# Editing a minibinder against a DUF1007 family protein

The target, a DUF1007 family protein from the Telluria group (possibly just one domain): MIRFKAVLAAALLWCSAAAQAHNFHVGLTEISFNQRTGSTEVVHTYTAHDVEALLMNLYQRQFDLGLEEDQAVFRRYLEKQFRISVNGKPVALHWVGMQANVDSITVFQEIEKTALPPGAVLLDGMLTDFLPQQVNNVNVSAPGRPPASIVFNRDCREQPLP

The starting binder, 88 residues long: MSLKDPEAAARLIEMPVDYAERKLEQFKEGKGSVAELEQIYEQLLQLRDDVEKNVDQSDKEVKKQMKELEKIIEEIKEVLEEDDDDDD

This is the structural model for those sequences.
């Protein structure tokens, strides 16, 4: 009895510490190749509250990302802050759509009918002008390439992709 | 996104389904979390509702992708129910 209660109390303290360690603002982007379609897929995940707070700060009104009009505003922000280029020329990132719920936002883009070109440079400034502690992790996977993980933040918003 | 173009509408369903399938596979391999899978499940339910309201269901490719969407929804639901039972 006493030993079990001590273990449970330690587990609760551990969970509390983990919650405090997640006070950083994190975005995730997964870039992968879909062999069935021949396209590169780009999938973004952000905290819904962070995106809504960003948009309220930028546009001075409350946003509901379930509304198509408000999604269009976020799309324009994302397309400005997340760009891929090769030899200084933009790569077309096509917007497929987005899904939102109370906790998170997932955005689907693709580069049609190609793998990620070699020598690609990524600009990822998502949320970094609003949240100084924002960290954007970009995971890249493709056939014949080792998987890679790259970190973007306010101080480093543009990097080559391996 | 153009819901009027059947090819674009089918792609709007196909890509989230492919993504969900990858995440489910990763979860079965011990990668990822229950919370991540629950998030994807809720998003797929919303996608189904959005397509049913806004997309013409008579197109052959849209019908095909809606069947795949229903399939992945049920697969994830079953996995989440099994995981809840094991945690109890």
């Amino acid at each position: 009895m006493i030993r079990f209660k001590a273990v449970l109390a330690a587990a609760l303290l551990w969970c509390s510490a983990a919650a405090q360690a997640h006070n950083f603002h994190v975005g995730l982007t997964e870039i992968s190749f879909n062999q069935r379609t021949g396209s590169t897929e780009v999938v973004h995940t952000y905290t819904a509250h962070d995106v809504e707070a960003l948009l309220m700060n930028l546009y001075q009104r409350q946003f509901d990302l379930g509304l198509e009009e408000d999604q269009a505003v976020f799309r324009r922000y994302l397309e400005k802050q997340f760009r891929i280029s090769v030899n200084g020329k933009p790569v077309a990132l096509h917007w497929v759509g987005m899904q939102a719920n109370v906790d998170s936002i997932t955005v689907f883009q693709e580069i049609e009918k190609t793998a990620l070109p070699p020598g690609a440079v990524l600009l990822d400034g998502m949320l970094t002008d609003f949240l100084p502690q924002q960290v954007n992790n970009v995971n890249v996977s493709a056939p014949g390439r080792p998987p890679a993980s790259i970190v973007f933040n306010r101080d480093c918003r543009e990097q080559p992709l391996p | 996104m153009s819901l009027k173009d059947p090819e674009a509408a089918a792609r709007l369903i196909e890509m989230p389904v492919d993504y969900a399938e990858r995440k489910l596979e990763q979860f079965k391999e011990g990668k990822g979390s229950v919370a991540e899978l629950e998030q994807i499940y809720e998003q797929l339910l919303q996608l189904r509702d959005d397509v049913e309201k806004n997309v013409d269901q008579s197109d052959k490719e849209v019908k095909k992708q809606m069947k795949e969407l229903e399939k992945i929804i049920e697969e994830i639901k079953e996995v989440l129910e099994e995981d809840d039972d094991d945690d109890d």

The site was mostly a face of β-strands, where the target's hydrophobic V43, V96 and F108 lay among acidic E30, E41 and E110 and polar Q99, N101, S104 and T106. Binder helix 1 supplied most of the starting contacts, while helix 2 met the polar group.

Every structure here, and every gain, loss or tie, was computed rather than measured. Each round edited the baseline, meaning the best design up to that point, and was compared with it. Edited positions always belong to the binder.

## Both helices on the strand face

Round 1 tried Q43→L + D50→A, and the predicted effect was neutral, so the baseline stayed. Binder Q43 had rested against target Q99 and hydrogen-bonded to T106, whereas leucine made only nonpolar contact with T106. Position 50 had no lasting contact in either form. That hydrogen bond seemed dispensable, though new contacts from binder R22 to target S32 and binder Q46 to target N101 may have compensated.

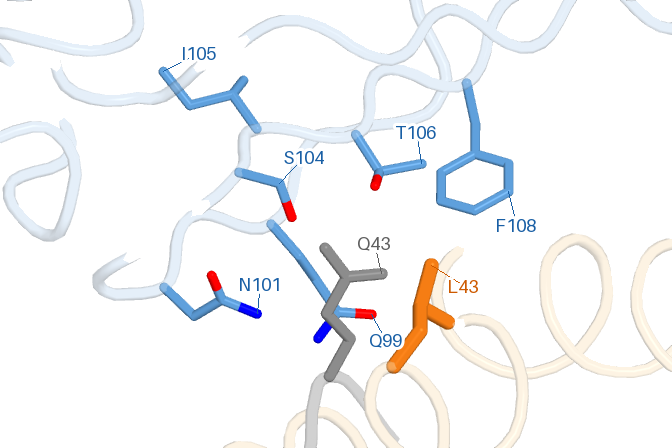
Q43→L near target Q99, S104 and T106, with the old side chain in gray, the new one in orange and target residues in blue, as in all the close-ups. In every panel, a dashed line is a polar contact in that particular model; the text follows the consensus of the predictions, so the two can differ.

Round 2 made the single edit L12→F, which was expected to help and entered the baseline. The leucine on helix 1 had leaned on target V96, and the phenylalanine lay against G97 instead. Glycine leaves a strand's backbone exposed, so a flat ring may have covered that spot better.

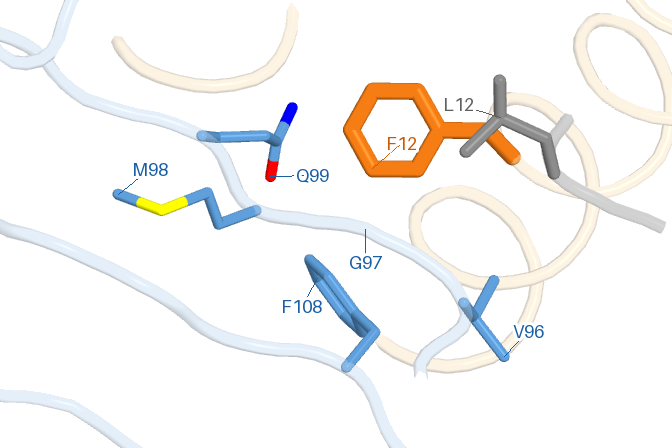
L12→F beside target V96, G97, M98 and F108.

With M15→T in round 3, the modelled interface deteriorated sharply, and the edit was dropped. Binder M15 had reached target E41, V96, F108 and Q109, but threonine kept only E41 and F108. A short, branched side chain probably could not fill the space that the long, flexible methionine had occupied.

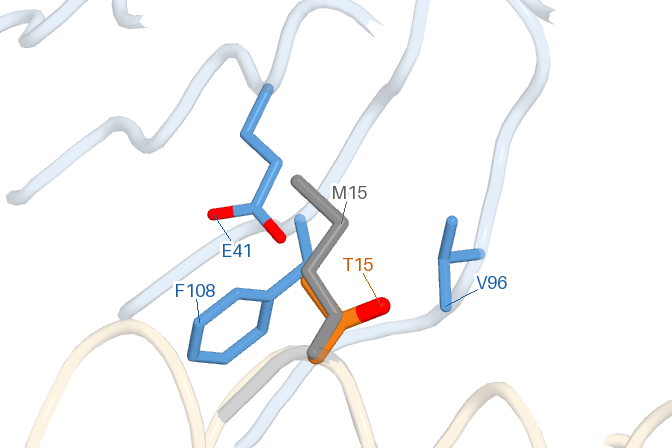
M15→T with target E41, V96 and F108, the old binder laid onto the new pose.

Round 4, Y19→F + Q43→E, was disfavored by the calculation and discarded. Binder Y19 had hydrogen-bonded to target E30 while lying against E30, V43 and F108. Phenylalanine, lacking the hydroxyl, lost that bond and also the F108 contact. On helix 2, glutamate kept the glutamine's bond to target S104 but lost the one to T106. Either edit could have been responsible.

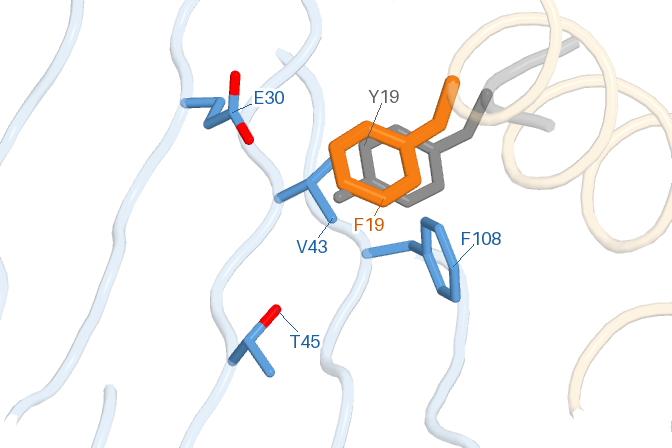
Y19→F among target E30, V43, T45 and F108.

A8→Q + E36→F, in round 5, made no real predicted difference and was not kept. Position 8 formed no persistent contact before or after. Binder E36 had sat near the like-charged target E30, and phenylalanine removed that pairing and settled against target L28. Although this looked like sensible chemistry, and binder R11 gained a salt bridge to target E41, no net benefit appeared.

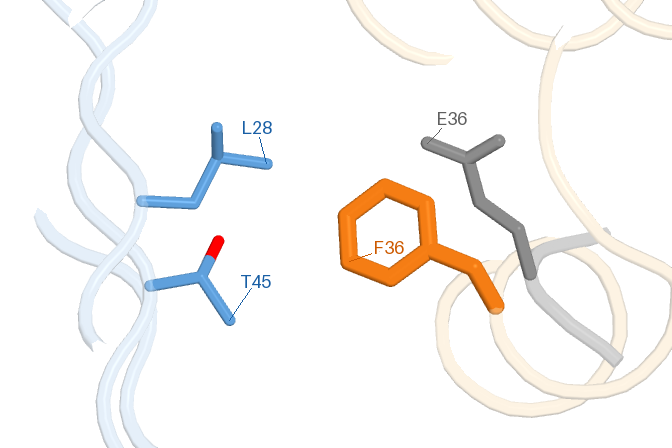
E36→F next to target L28 and T45.

## Helix 1 around target E41, V96 and F108

Round 6 combined M15→Y + K23→N, and the predicted effect was strongly negative. The variant could not be placed reliably on the target and was set aside. A rigid tyrosine may have fitted poorly in methionine's space by target V96 and F108, while asparagine removed the charge behind binder K23's salt bridge to target E30. Their separate costs were unknown.

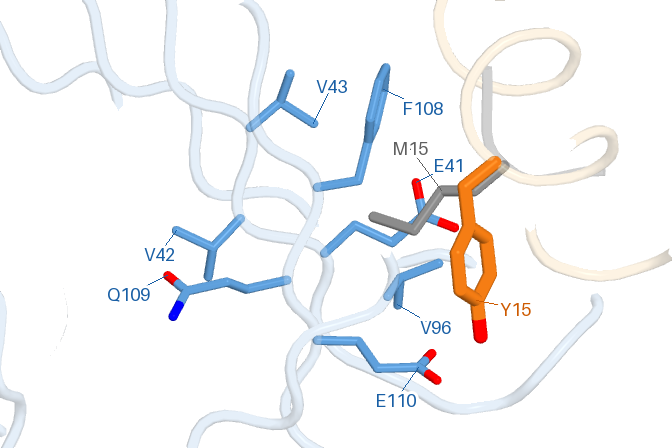
M15→Y near target E41, V96 and F108, the variant laid onto the earlier design's pose.

In round 7, F12→W + M15→A + R22→L was expected to hurt badly and was rejected. Again there was no trustworthy model of the complex. Alanine removed most of the side chain at 15, leucine could not reproduce binder R22's salt bridge to target E41, and tryptophan enlarged the ring by target G97. Round 3 made position 15 a suspect, but none of these edits could be judged individually.

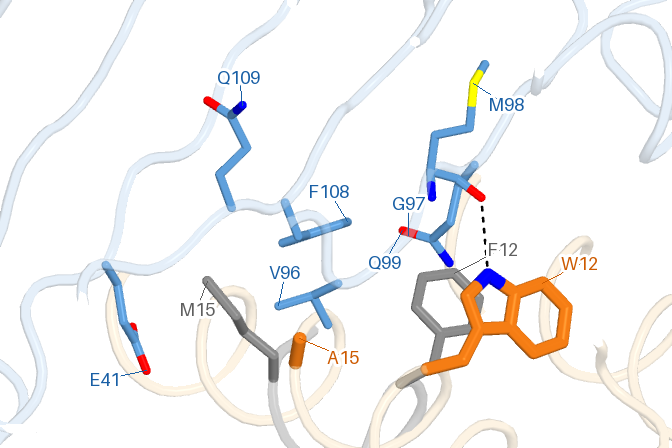
M15→A and F12→W near target E41, V96, G97 and F108.

Round 8 tested R11→W alone. The calculation heavily disfavored it, leaving the binding arrangement uncertain and the baseline unchanged. Binder R11 had only grazed target V96 and E110 in this baseline, so its contacts did not explain such a large loss. Perhaps its positive charge suited the acidic surroundings, or the bulky ring had no room.

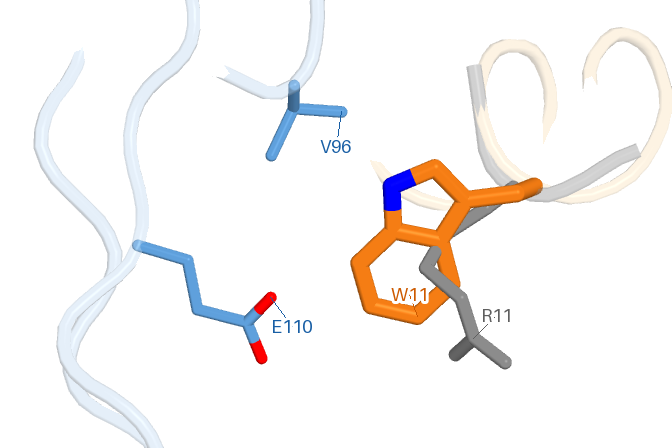
R11→W beside target V96 and E110.

## The rim and the polar patch at target Q99

For A35→K in round 9, the prediction was essentially unchanged, and the edit was left out. Neither alanine nor lysine at this helix 2 position engaged the target consistently, so the added charge apparently found no useful partner.

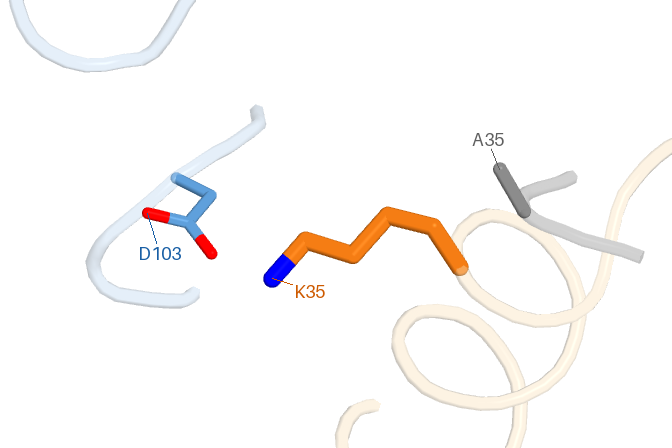
A35→K with target D103.

Round 10 brought F12→L + E14→Q + Q43→N, and the modelled interface improved, making this the baseline. The restored leucine only brushed target V96 and G97. Glutamine at 14 gave up a salt bridge to target R36, which binder E21 now engaged. The shorter amide at 43 exchanged hydrogen bonds to target S104 and T106 for one to N101, and nestled against Q99.

Elsewhere, binder R22 gained a hydrogen bond to target S32, and binder K23 came to rest against target E30. Since the edit at 12 reversed an earlier gain, the other two were the likelier contributors, but neither was isolated.

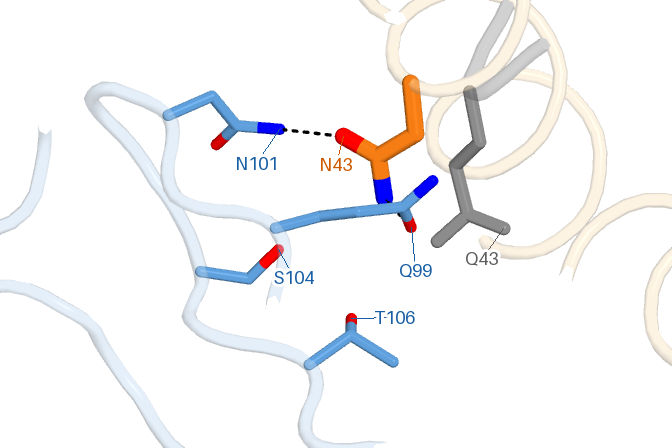
Q43→N among target Q99, N101, S104 and T106.

Round 11, Q26→K + K31→W + D87→I, came out about level in the calculation and was not adopted. Binder Q26 had been in marginal contact with target E30, and lysine formed no salt bridge in its place. Loop positions 31 and 87 remained uninvolved. Binder K23 stopped resting against target E30, at no evident net cost.

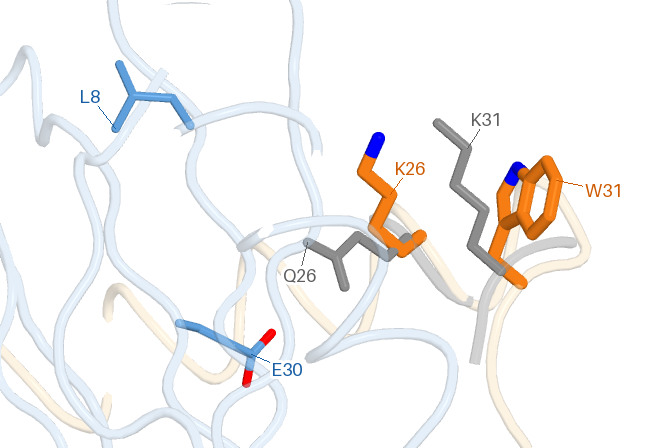
Q26→K and K31→W with target L8 and E30.

The variant in round 12, M15→K + Y19→K, was predicted to bind far more weakly and was abandoned. It yielded no dependable docking arrangement. The original methionine and tyrosine had together covered target V43, V96 and F108. Despite the glutamates nearby, putting charged groups over that hydrophobic surface was probably costly.

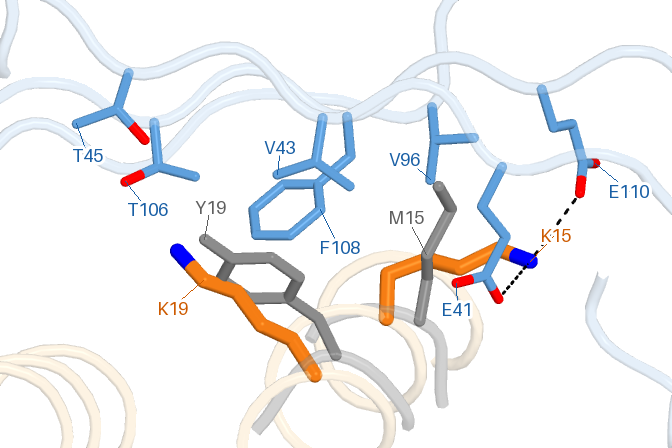
M15→K and Y19→K near target E41, V43, V96 and F108.

Round 13 changed only N43→E, which was expected to hurt considerably, so asparagine stayed. Glutamate hydrogen-bonded to target S104 and T106 in place of the contacts with Q99 and N101, and binder Y19 and K23 both lost close contact with target E30. Glutamine had bonded to the same S104 and T106, which suggested that negative charge was part of the problem. That would also fit round 4.

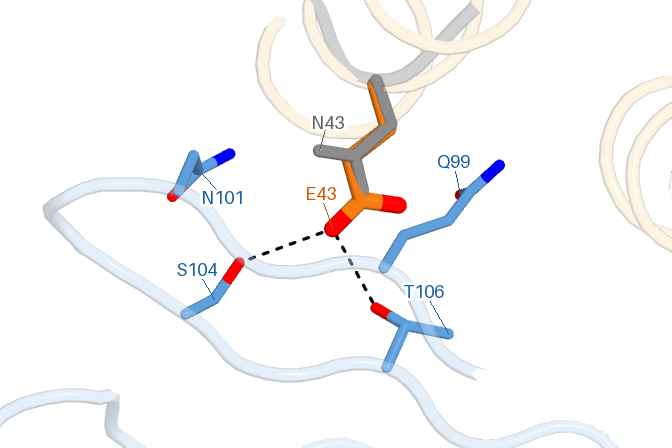
N43→E among target Q99, N101, S104 and T106.

The predicted effect of round 14, Q14→N + F27→M + V34→I, was negative, and the baseline stood. Shortening residue 14 removed its faint contact with target R36 and T37, while positions 27 and 34 had no regular target contact either way. Binder Y19 and K23 again sat less snugly against target E30. Altered packing within the binder might have been the cause, but the contacts did not settle it.

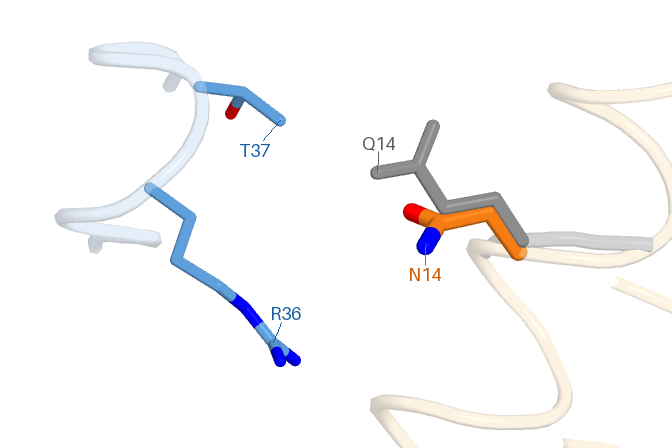
Q14→N beside target R36 and T37.

In round 15, V34→L + L47→F was disfavored and went no further. Phenylalanine made fuller contact with target Q99 than leucine had, but binder N43 no longer lay against that residue. The ring may have displaced a useful neighbor. Position 34 stayed out of the interface, although an indirect effect from it could not be excluded.

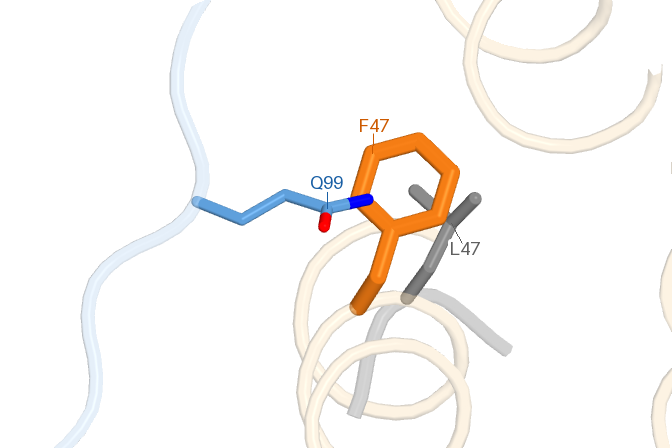
L47→F next to target Q99.

## Helix 1 from target E30 to the V96 strand

With L12→A + Y19→L in round 16, the modelled interface deteriorated, and neither edit was kept. Alanine retained only a light touch on target V96. Leucine at 19 held on to target F108 but lost V43 and E30, including the hydrogen bond. Binder R22 also lost its bond to target S32, while binder R11 gained contact with target E110. Both side chains had shrunk, so poorer coverage of the strands was a plausible cause.

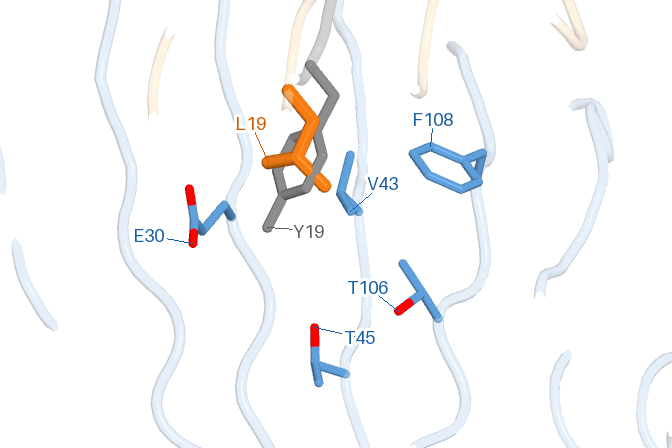
Y19→L among target E30, V43 and F108.

Round 17, M1→S + L12→W, was predicted to bind more tightly and became the baseline. Residue 1 only skimmed target E68 in either form. Where leucine had brushed target V96 and G97, tryptophan spread across V96, G97, M98, Q99 and F108. That broad coverage was the likely source of the gain, in line with round 2, though it was not tested alone. It also suggested that round 7 had suffered from its other edits.

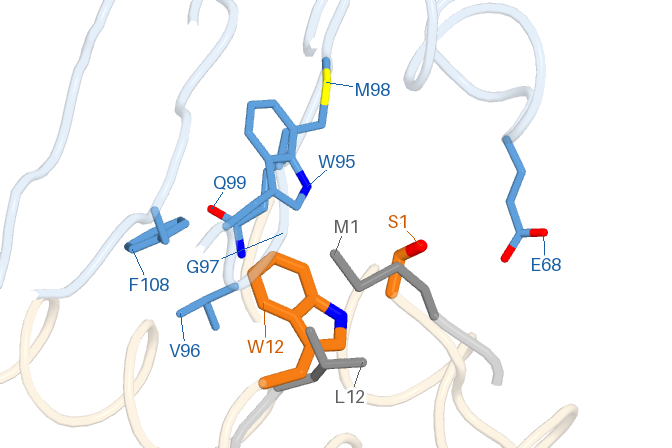
L12→W and M1→S with target E68, V96, G97, M98, Q99 and F108.

For M15→R + K23→M in round 18, the predicted effect was severely negative, and both edits were discarded. Arginine kept contact with target V96 and formed a salt bridge to E110, but lost E41, F108 and Q109. Methionine at 23 could not preserve the salt bridge to target E30. The binder shifted, and its W12 came away from target V96. The new ion pair apparently could not repay those losses.

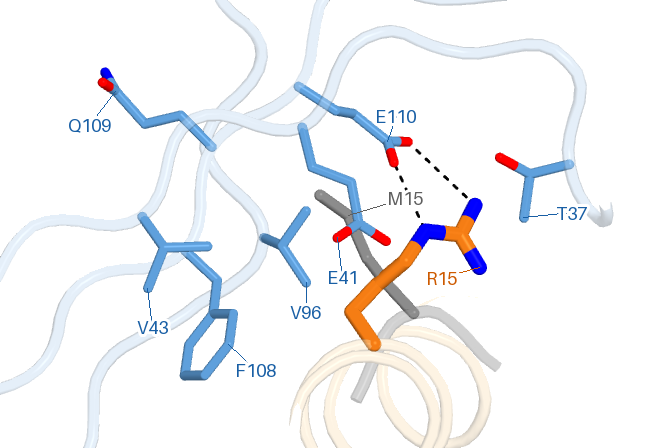
M15→R near target E41, V96, F108 and E110.

## The resulting complex

The best design came from round 17 and carried M1→S + L12→W + E14→Q + Q43→N. The calculation strongly favored it over the start and modelled its interface with confidence.

Its sequence: SSLKDPEAAARWIQMPVDYAERKLEQFKEGKGSVAELEQIYENLLQLRDDVEKNVDQSDKEVKKQMKELEKIIEEIKEVLEEDDDDDD

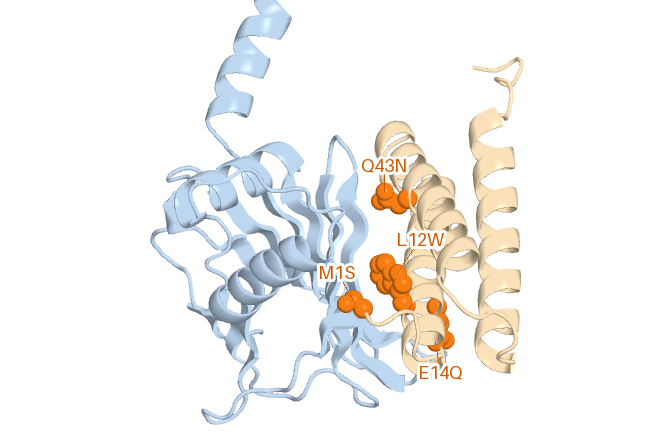
The whole final complex, with the target in pale blue, the binder in pale orange and side chains that differ from the start as orange spheres.

## What this target wants from a binder

The predictions favored a hydrophobic center on binder helix 1, with methionine at 15 against target V96 and F108, P16 beside F108, and a large aromatic at 12 over the G97 strand. Every variant that replaced M15 fared much worse, although only threonine was tested alone. Tyrosine at 19 offered both a ring for target V43 and F108 and a hydroxyl for E30. Its replacements were all disfavored, always alongside another edit.

Around that center, the favored design matched the target's charges. Binder R11 paired with target E110 and E112, binder R22 with target E41, and binder K23 with target E30, while binder D18 and E21 met target R36. On helix 2, the predictions favored a small neutral amide at 43, facing target Q99 and N101.

The predictions argued against short, bulky or charged substitutes at 15, tryptophan at 11, glutamate at 43 and, less certainly, a ring at 47. Edits at the rim and in the loops mostly offered little, and they were best not made at the expense of the hydrophobic center.